Engineer: The target is a DUF1902 domain-containing protein from Sphingomonadaceae: MAAFRICFFNEIPDSTGHDHHCCQRSIEILEAADVEEAIALAIREFEELEKIARWDLHAHTYECAPLDMDI

The starting antibody Fv, with heavy (HC) and light (LC) chains each numbered sequentially, is: VH: QVQLKQSGAELVRPGASVKLSCKASGYRFAINNMNWLKKRPGQGLEWIARIFPLNGGVYYNENFKDKATLTAEKSSSNVYMQLSSLTSEDSAVYFCAREPLHGYGGATYYLDVWGTGTTVTVSS VL: DIVMTQSQKFMSTSGGDRVSITCKTSQNVDNYLAWFQQKPGQSPKLLIYSASRRYTGVSDRFTGSGSGTEFIFTISYAQSEDLADYFCHQYAQNTETFGAGTKLELK

In silico complex, binder last:
């Protein structure tokens, strides 16, 4: 089992029209067998926390990284 | 190849309960949602509920939350739906259908693979 | 719940003609709309997802268009193997709903 952080991002234009890759929500999955399991769990949690039906209506993408838990 | 094999036809009495099964193969069962649907002759499909097998979380159609109970058994890659207090209105063909985590073109939530269906007949 | 309306219950074809089926939704579903084909005694088969994308292995004779609340499914030249029931499906909300279907029949 390993830990992961999944961030859900949106592209938000600033006042000059440039898009910024903004993390809308960061979800930590503390125990998953691998990255695919962590992504699945994070999507379910994102839906519940944001009170939404479909994650991809509310975020453009997600990124998953291992989480260092030795501290 | 992805397959969903459903249990055989059921002939049951009013007031009884029945438990239908859907066995998945050919993909990673635990991380992909499974849905159950009802089809009656001359009517459109009705969506009943969806289960996330990894943690057993279920989302029910309000119209079915007192009728249907979904469970999953990860060790056997089975999803079950129990229908309680059966009436003639429950006579239908019931389908399980997969919702892939990683869909084509990055799209998800659509129901791509369907089971063969289980006919439930509630008789007097 | 989102109501899905397919105004045509039946459609007829002489073969080789263009067939279009309309689906209207009571609320905006963005592009979370699918089209299914179902033949007697068979399970539904996914043809179109995301309003306009063909599922793998689906003939390019089948197309979908529209967004929001109005959607069209088209068979560019209907063949005998296309005689079936066709229905739309919204998956934009947690509780999903289906159209009542349009049966394509031989004239």
């Amino acid at each position: 089992m390993a830990a992961f952080r999944i961030c859900f991002f949106n592209e938000i234009p600033d006042s000059t029209g440039h898009d910024h890759h903004c993390c809308q929500r960061s979800i930590e999955i503390l125990e998953a067998a691998d990255v695919e399991e962590a992504i699945a769990l994070a999507i379910r949690e994102f839906e519940e926390l944001e009170k939404i039906a479909r994650w991809d209506l509310h975020a453009h993408t997600y990124e998953c990284a291992p989480l260092d838990m030795d501290i | 190849q992805v397959q969903l094999k459903q249990s055989g036809a059921e002939l049951v009495r009013p007031g009884a309960s029945v438990k239908l099964s859907c066995k998945a193969s050919g993909y990673r069962f635990a991380i992909n949602n499974m849905n159950w649907l009802k089809k009656r002759p001359g009517q459109g499909l009705e969506w009943i509920a969806r289960i996330f097998p990894l943690n057993g979380g279920v989302y029910y159609n309000e119209n079915f939350k007192d009728k249907a109970t979904l469970t999953a058994e990860k060790s056997s890659s089975n999803v079950y739906m129990q229908l309680s207090s059966l009436t003639s209105e429950d006579s239908a063909v019931y389908f399980c259908a997969r919702e892939p985590l990683h869909g084509y073109g990055g799209a998800t939530y659509y129901l791509d693979v369907w089971g063969t269906g289980t006919t439930v007949t509630v008789s007097s | 719940d989102i109501v899905m309306t397919q105004s045509q219950k039946f459609m007829s074809t002489s073969g080789g003609d263009r067939v279009s089926i309309t689906c209207k939704t009571s609320q905006n579903v963005d592009n979370y709309l699918a089209w299914f084909q179902q033949k007697p005694g068979q399970s539904p088969k996914l043809l179109i997802y995301s309003a306009s994308r063909r599922y793998t292995g689906v003939s390019d004779r089948f197309t979908g268009s529209g967004s929001g609340t109005e959607f069209i499914f088209t068979i560019s030249y209907a063949q005998s193997e296309d005689l079936a029931d066709y229905f739309c499906h919204q998956y934009a909300q947690n509780t999903e709903t289906f159209g009542a279907g349009t049966k394509l029949e031989l004239k």

Where does it sit?

Analyst: The HC covers a helical stretch of the target including Glu36, Glu37, Ala40, Leu41, Arg44 and Glu47. The LC meets target Ala53 through Leu57, where HC Tyr109 also reaches. All structures and outcomes here are computed, not measured. Each round builds on the template, the best design so far.

Engineer: Take LC aspartate 30 to tryptophan with LC tyrosine 32 to asparagine. Stronger or weaker than the template?

Analyst: Weaker, by prediction. Tyr32 lies against target Arg54, Asp56 and Leu57, hydrogen bonding to Asp56. The shorter Asn32 reaches only Arg54, and Trp30 loses the contact Asp30 has with Leu57. Less coverage of this patch may be the cost.

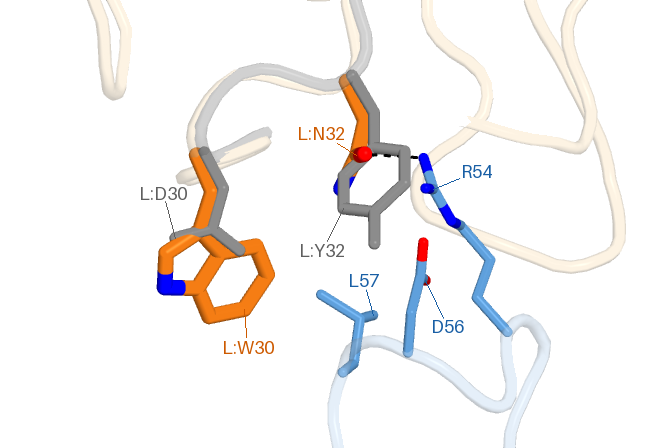
LC aspartate 30 to tryptophan and tyrosine 32 to asparagine by target Arg54, Asp56 and Leu57, with old side chains gray, new ones orange and the target blue. In every panel, a dashed line is a polar contact in that particular model; the description keeps to bonds found in a majority of the models.

Engineer: Assume HC glycine 106 to arginine and HC threonine 108 to glycine. Is binding predicted to drop?

Analyst: No, it's predicted to rise, and this becomes the template. Arg106 only brushes the target, and Gly108 gives up threonine's faint contact. But HC Ala107 now rests on target Trp55 and Asp56, and HC His102 hydrogen bonds to target Tyr62. Perhaps the glycine's new position lets the loop settle closer, though neither replacement is isolated.

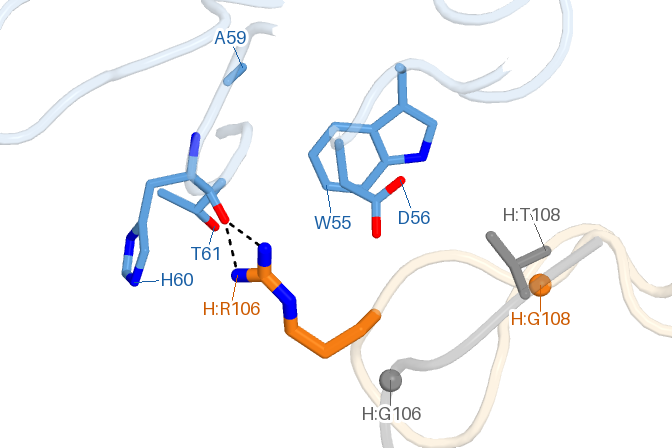
HC glycine 106 to arginine and threonine 108 to glycine near target Trp55, Asp56, His60 and Thr61.

Engineer: In which direction do HC isoleucine 31 to glycine and LC tyrosine 91 to valine push binding?

Analyst: Sharply downward in the prediction, with no reliable bound arrangement. In the template, Ile31 covers target Glu36, Glu37 and Ala40, and Tyr91's backbone hydrogen bonds to target Arg54. Glycine has no side chain to fill that space, but valine may share the blame.

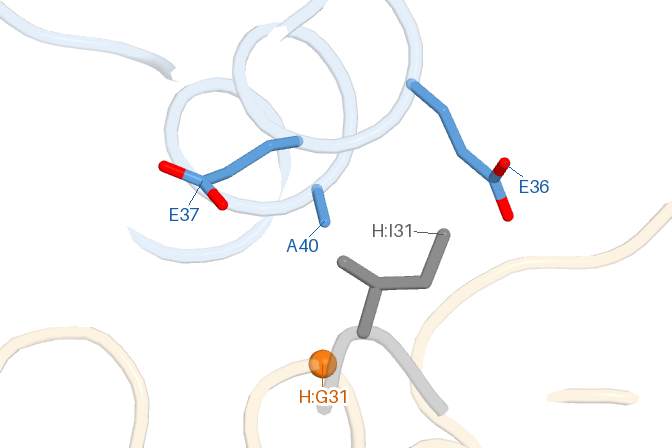
HC isoleucine 31 to glycine by target Glu36, Glu37 and Ala40.

Engineer: Is the variant with HC isoleucine 31 to threonine and HC tyrosine 109 to phenylalanine stronger or weaker?

Analyst: Predicted weaker. Thr31 adds a hydrogen bond to target Glu36 but leaves Glu37. Tyr109 nestles against target Glu47, Arg54 and Trp55, hydrogen bonding to Glu47 and Trp55's backbone. Phe109 holds no lasting contact, suggesting the hydroxyl anchors the ring.

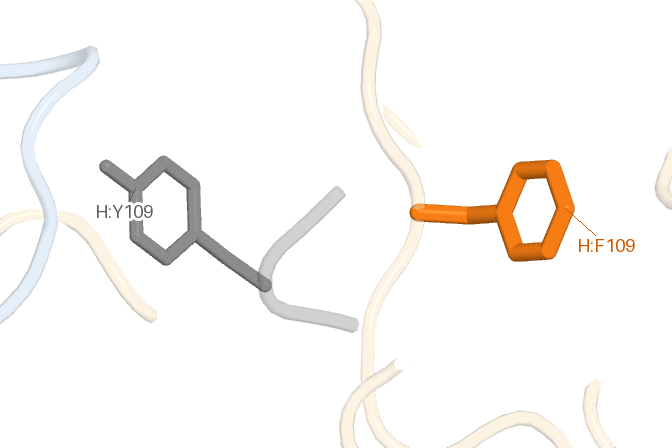
HC tyrosine 109 to phenylalanine, the old binder overlaid on the new pose, with no target residue near enough to draw.

Engineer: Suppose LC tyrosine 32 to arginine and LC tyrosine 91 to lysine. Does predicted binding drop?

Analyst: No, it stays level, so the template stands. Arg32 forms a salt bridge with target Asp56, but leaves Leu57 and brings positive charge near Arg54, effects that may cancel. Lys91 keeps the backbone bond to Arg54.

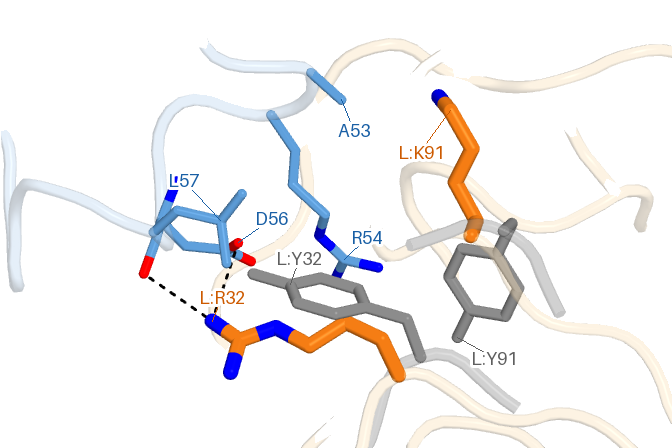
LC tyrosine 32 to arginine and tyrosine 91 to lysine by target Arg54, Asp56 and Leu57.

Engineer: Which way do HC leucine 101 to isoleucine and LC glutamine 93 to serine push it?

Analyst: Far downward, as modelled. Ile101 loses leucine's contact with target Ala40, and Ser93 lacks glutamine's backbone bond to target Arg54. The HC contacts from His102 to Tyr62 and Ala107 to Trp55 also go, so the disturbance seems to spread along the loop.

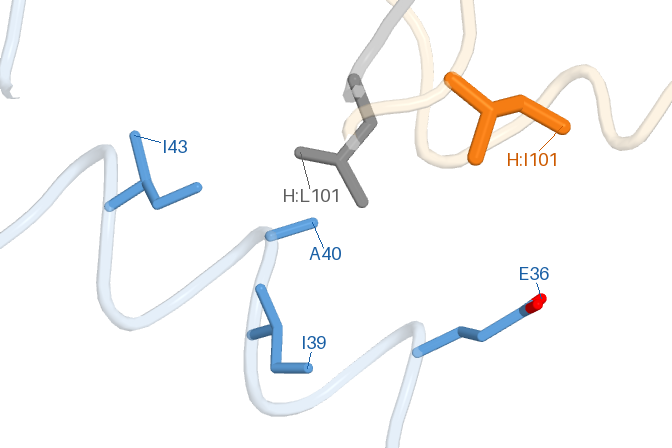
HC leucine 101 to isoleucine near target Glu36, Ile39, Ala40 and Ile43.

Engineer: LC aspartate 30 to asparagine with LC tyrosine 91 to phenylalanine: stronger or weaker?

Analyst: Weaker, the model says. Position 30 skims target Leu57 either way. Phe91 loses the backbone bond to target Arg54, and HC Tyr109 loses its bond to Trp55's backbone. Since lysine at 91 keeps the Arg54 bond, a hydroxyl isn't required, and a shift in backbone position is a plausible cause.

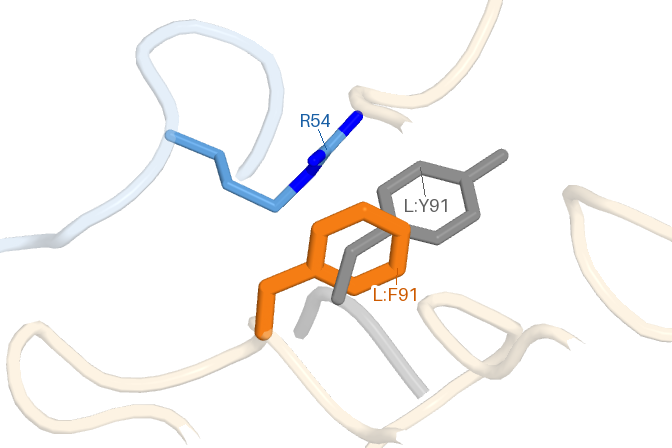
LC tyrosine 91 to phenylalanine by target Arg54.

Engineer: Assume HC arginine 106 to threonine and LC tyrosine 32 to glutamate. Is binding expected to drop?

Analyst: Yes, it's expected to drop. Glu32 makes a salt bridge with target Arg54, but LC Glu96 loses its own, and the new negative charge sits near target Asp56, tyrosine's former partner. That looks like a poor trade. Thr106 also gives up arginine's light contacts.

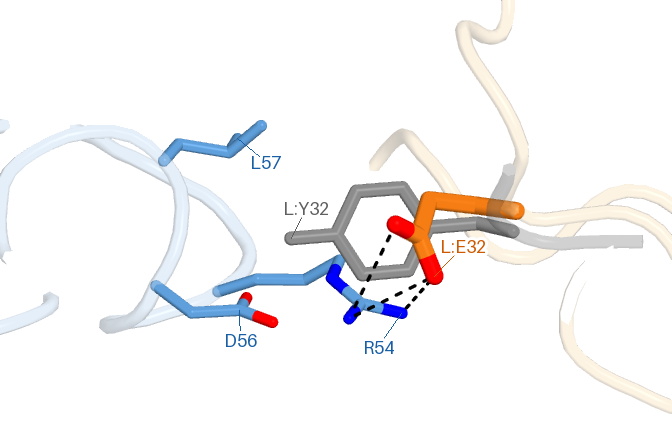
LC tyrosine 32 to glutamate by target Arg54, Asp56 and Leu57.

Engineer: Where do HC leucine 54 to histidine and LC asparagine 94 to leucine send binding?

Analyst: Steeply downward, by prediction. HC Leu54 sits against target Glu37 and Leu41, while the more polar histidine keeps only Leu41. HC Leu101 also slips off target Ala40. Leu94 meets target Ala53 as asparagine does, so the visible losses are along the helix.

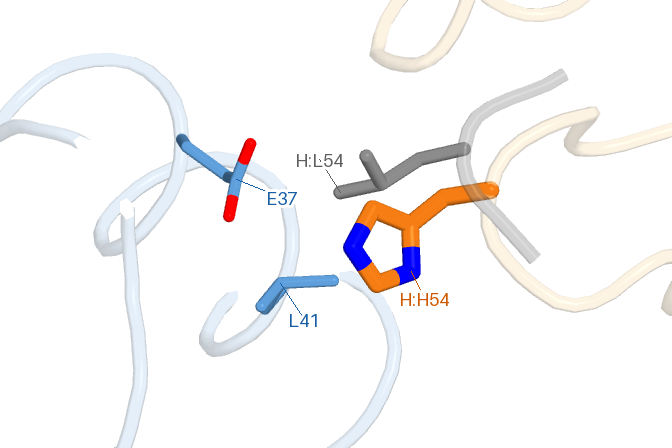
HC leucine 54 to histidine by target Glu37 and Leu41.

Engineer: Is HC leucine 54 to proline with HC tyrosine 109 to serine stronger or weaker?

Analyst: Predicted much weaker, and the model finds no convincing placement. Proline constrains the backbone where leucine meets target Leu41, and serine is probably too short to span target Glu47 and Trp55 as tyrosine does. Either could be responsible.

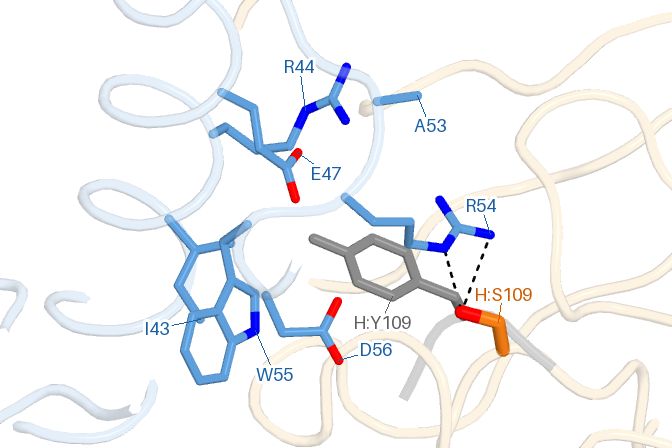
HC tyrosine 109 to serine near target Glu47, Arg54 and Trp55.

Engineer: Suppose HC leucine 54 to lysine and LC tyrosine 32 to phenylalanine. Is a drop predicted?

Analyst: Yes, a large one, again without a trustworthy pose. Lysine would put charge beside the target's nonpolar Leu41, and phenylalanine lacks a hydroxyl to bond with target Asp56. Both explanations are inferences from the template.

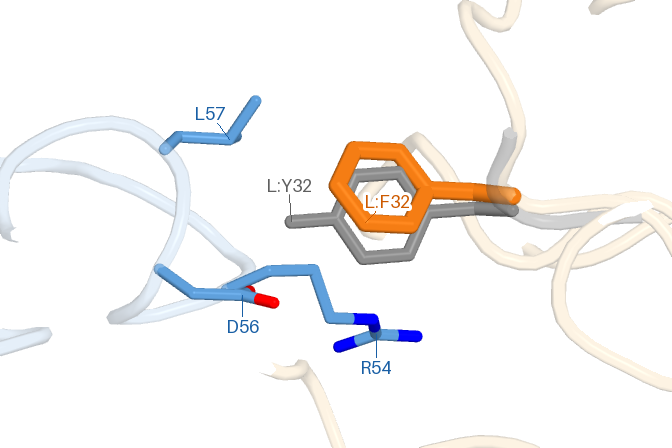
LC tyrosine 32 to phenylalanine, the variant overlaid on the earlier pose, with target Arg54, Asp56 and Leu57.

Engineer: In which direction do HC leucine 54 to phenylalanine and LC alanine 92 to asparagine move binding?

Analyst: Downward, as computed. Phe54 retains target Glu37 and Leu41, and Asn92 grazes the same residues as alanine. HC His102 loses its bond to target Tyr62, but the local contacts don't explain the decline.

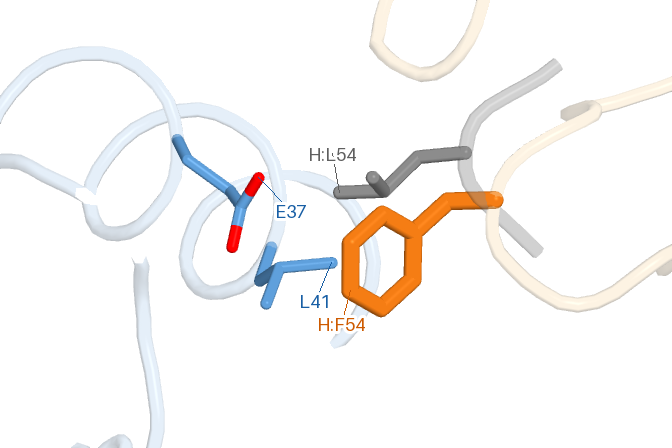
HC leucine 54 to phenylalanine by target Glu37 and Leu41.

Engineer: HC asparagine 33 to leucine with HC tyrosine 109 to histidine: stronger or weaker?

Analyst: Weaker in the prediction. Leu33 makes fuller contact with target Arg44, and HC Leu101 gains contacts too. His109 still bonds to target Glu47 and meets Arg54, but loses Trp55. The smaller ring apparently does only part of tyrosine's job.

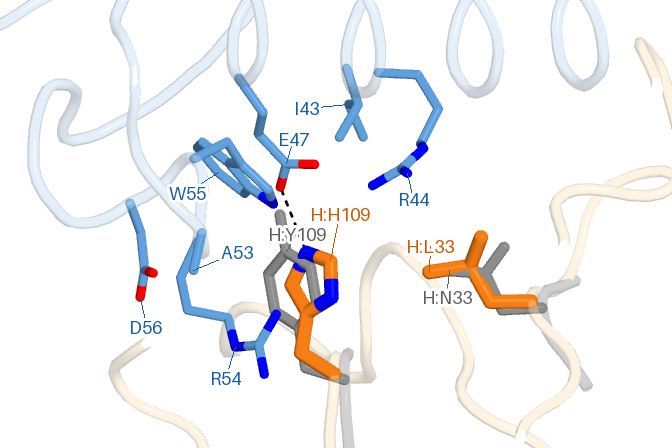
HC tyrosine 109 to histidine and asparagine 33 to leucine near target Arg44, Glu47, Arg54 and Trp55.

Engineer: Assume HC glycine 103 to serine and LC alanine 92 to valine. Is binding predicted to drop?

Analyst: No, it's predicted to rise, giving a new template. Where alanine only grazes target Leu57, valine's larger nonpolar side chain fits against it. Position 103 has no stable target contact before or after. Valine is the visible explanation, though serine could help by shaping its loop.

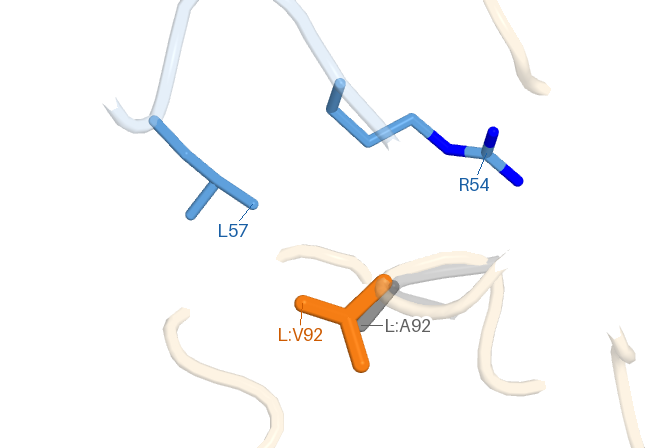
LC alanine 92 to valine by target Arg54 and Leu57.

Engineer: Which way do HC glycine 105 to serine and LC asparagine 94 to tyrosine push binding?

Analyst: Downward, the model predicts. Tyr94 extends asparagine's contact from target Ala53 to Arg54, but LC Gln93 loses its backbone bond to Arg54, perhaps displaced by the bulk next door. Position 105 stays off the target.

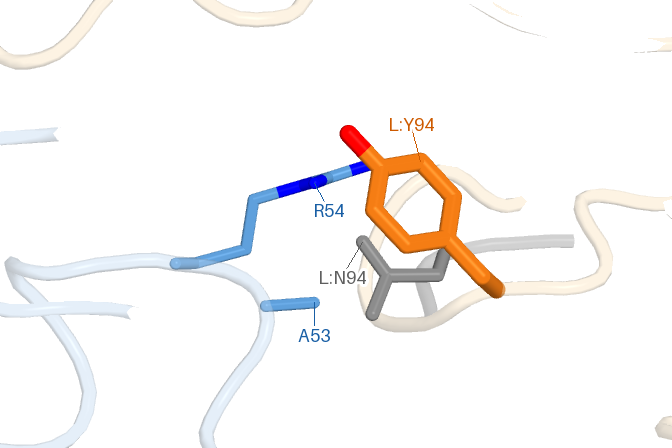
LC asparagine 94 to tyrosine by target Ala53 and Arg54.

Engineer: On this template, is HC leucine 101 to isoleucine with LC glutamine 93 to serine stronger or weaker?

Analyst: Predicted weaker, though by a smaller margin than on the earlier template. Ile101 keeps leucine's contacts with target Ala40 and Ile43, and Ser93 keeps the backbone bond to Arg54, so the contacts leave this loss unexplained.

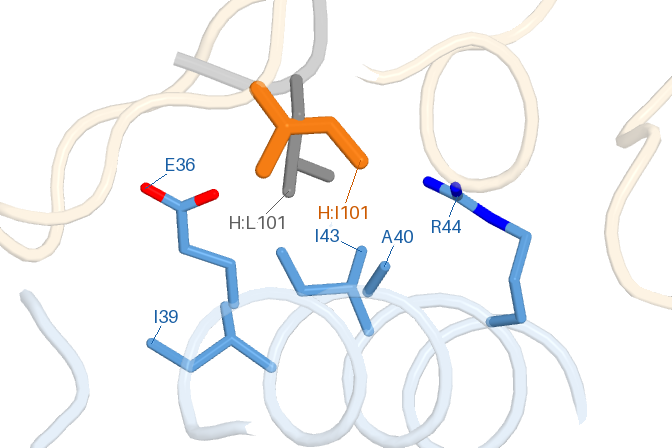
HC leucine 101 to isoleucine near target Ala40, Ile43 and Arg44.

Engineer: Which design comes out best?

Analyst: The one carrying HC Ser103, Arg106 and Gly108 with LC Val92. It is predicted to bind better than the start, with moderate confidence in its interface. Its sequence is: VH: QVQLKQSGAELVRPGASVKLSCKASGYRFAINNMNWLKKRPGQGLEWIARIFPLNGGVYYNENFKDKATLTAEKSSSNVYMQLSSLTSEDSAVYFCAREPLHSYGRAGYYLDVWGTGTTVTVSS VL: DIVMTQSQKFMSTSGGDRVSITCKTSQNVDNYLAWFQQKPGQSPKLLIYSASRRYTGVSDRFTGSGSGTEFIFTISYAQSEDLADYFCHQYVQNTETFGAGTKLELK

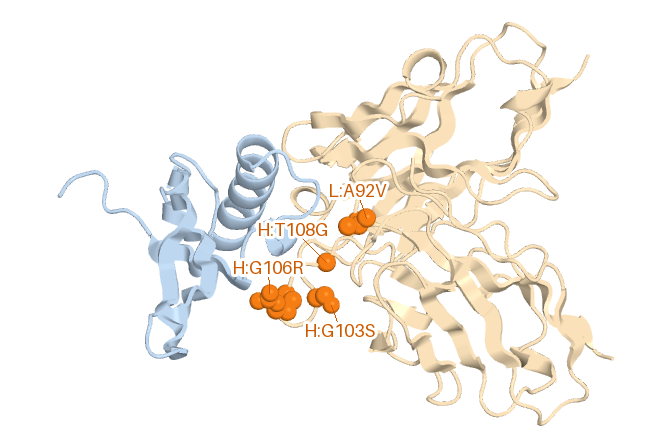
The final complex, target pale blue and binder pale orange, with side chains that differ from the start as orange spheres.

Engineer: What does this target want from a binder?

Analyst: Along the target helix, the predictions favor nonpolar HC Ile31, Leu54 and Leu101, covering Ala40, Leu41 and Ile43. HC Phe52 and Arg28, whose salt bridges reach target Asp34 and Glu37, contribute contacts but are never varied. They favor tyrosine at HC 109, linking target Glu47 and Trp55, and a loop that brings HC Ala107 to Trp55 and His102 to Tyr62.

On the LC, they favor tyrosine or possibly arginine at 32 to engage target Asp56, and a compact nonpolar residue at 92 for Leu57. Target Arg54 is held by the backbones of LC 91 and 93 and by LC Glu96. They disfavor shrinking HC 31, replacing HC Leu54 or Tyr109, placing an acid beside target Asp56, and adding bulk at LC 94. Since every replacement comes paired, each single-position preference remains an inference.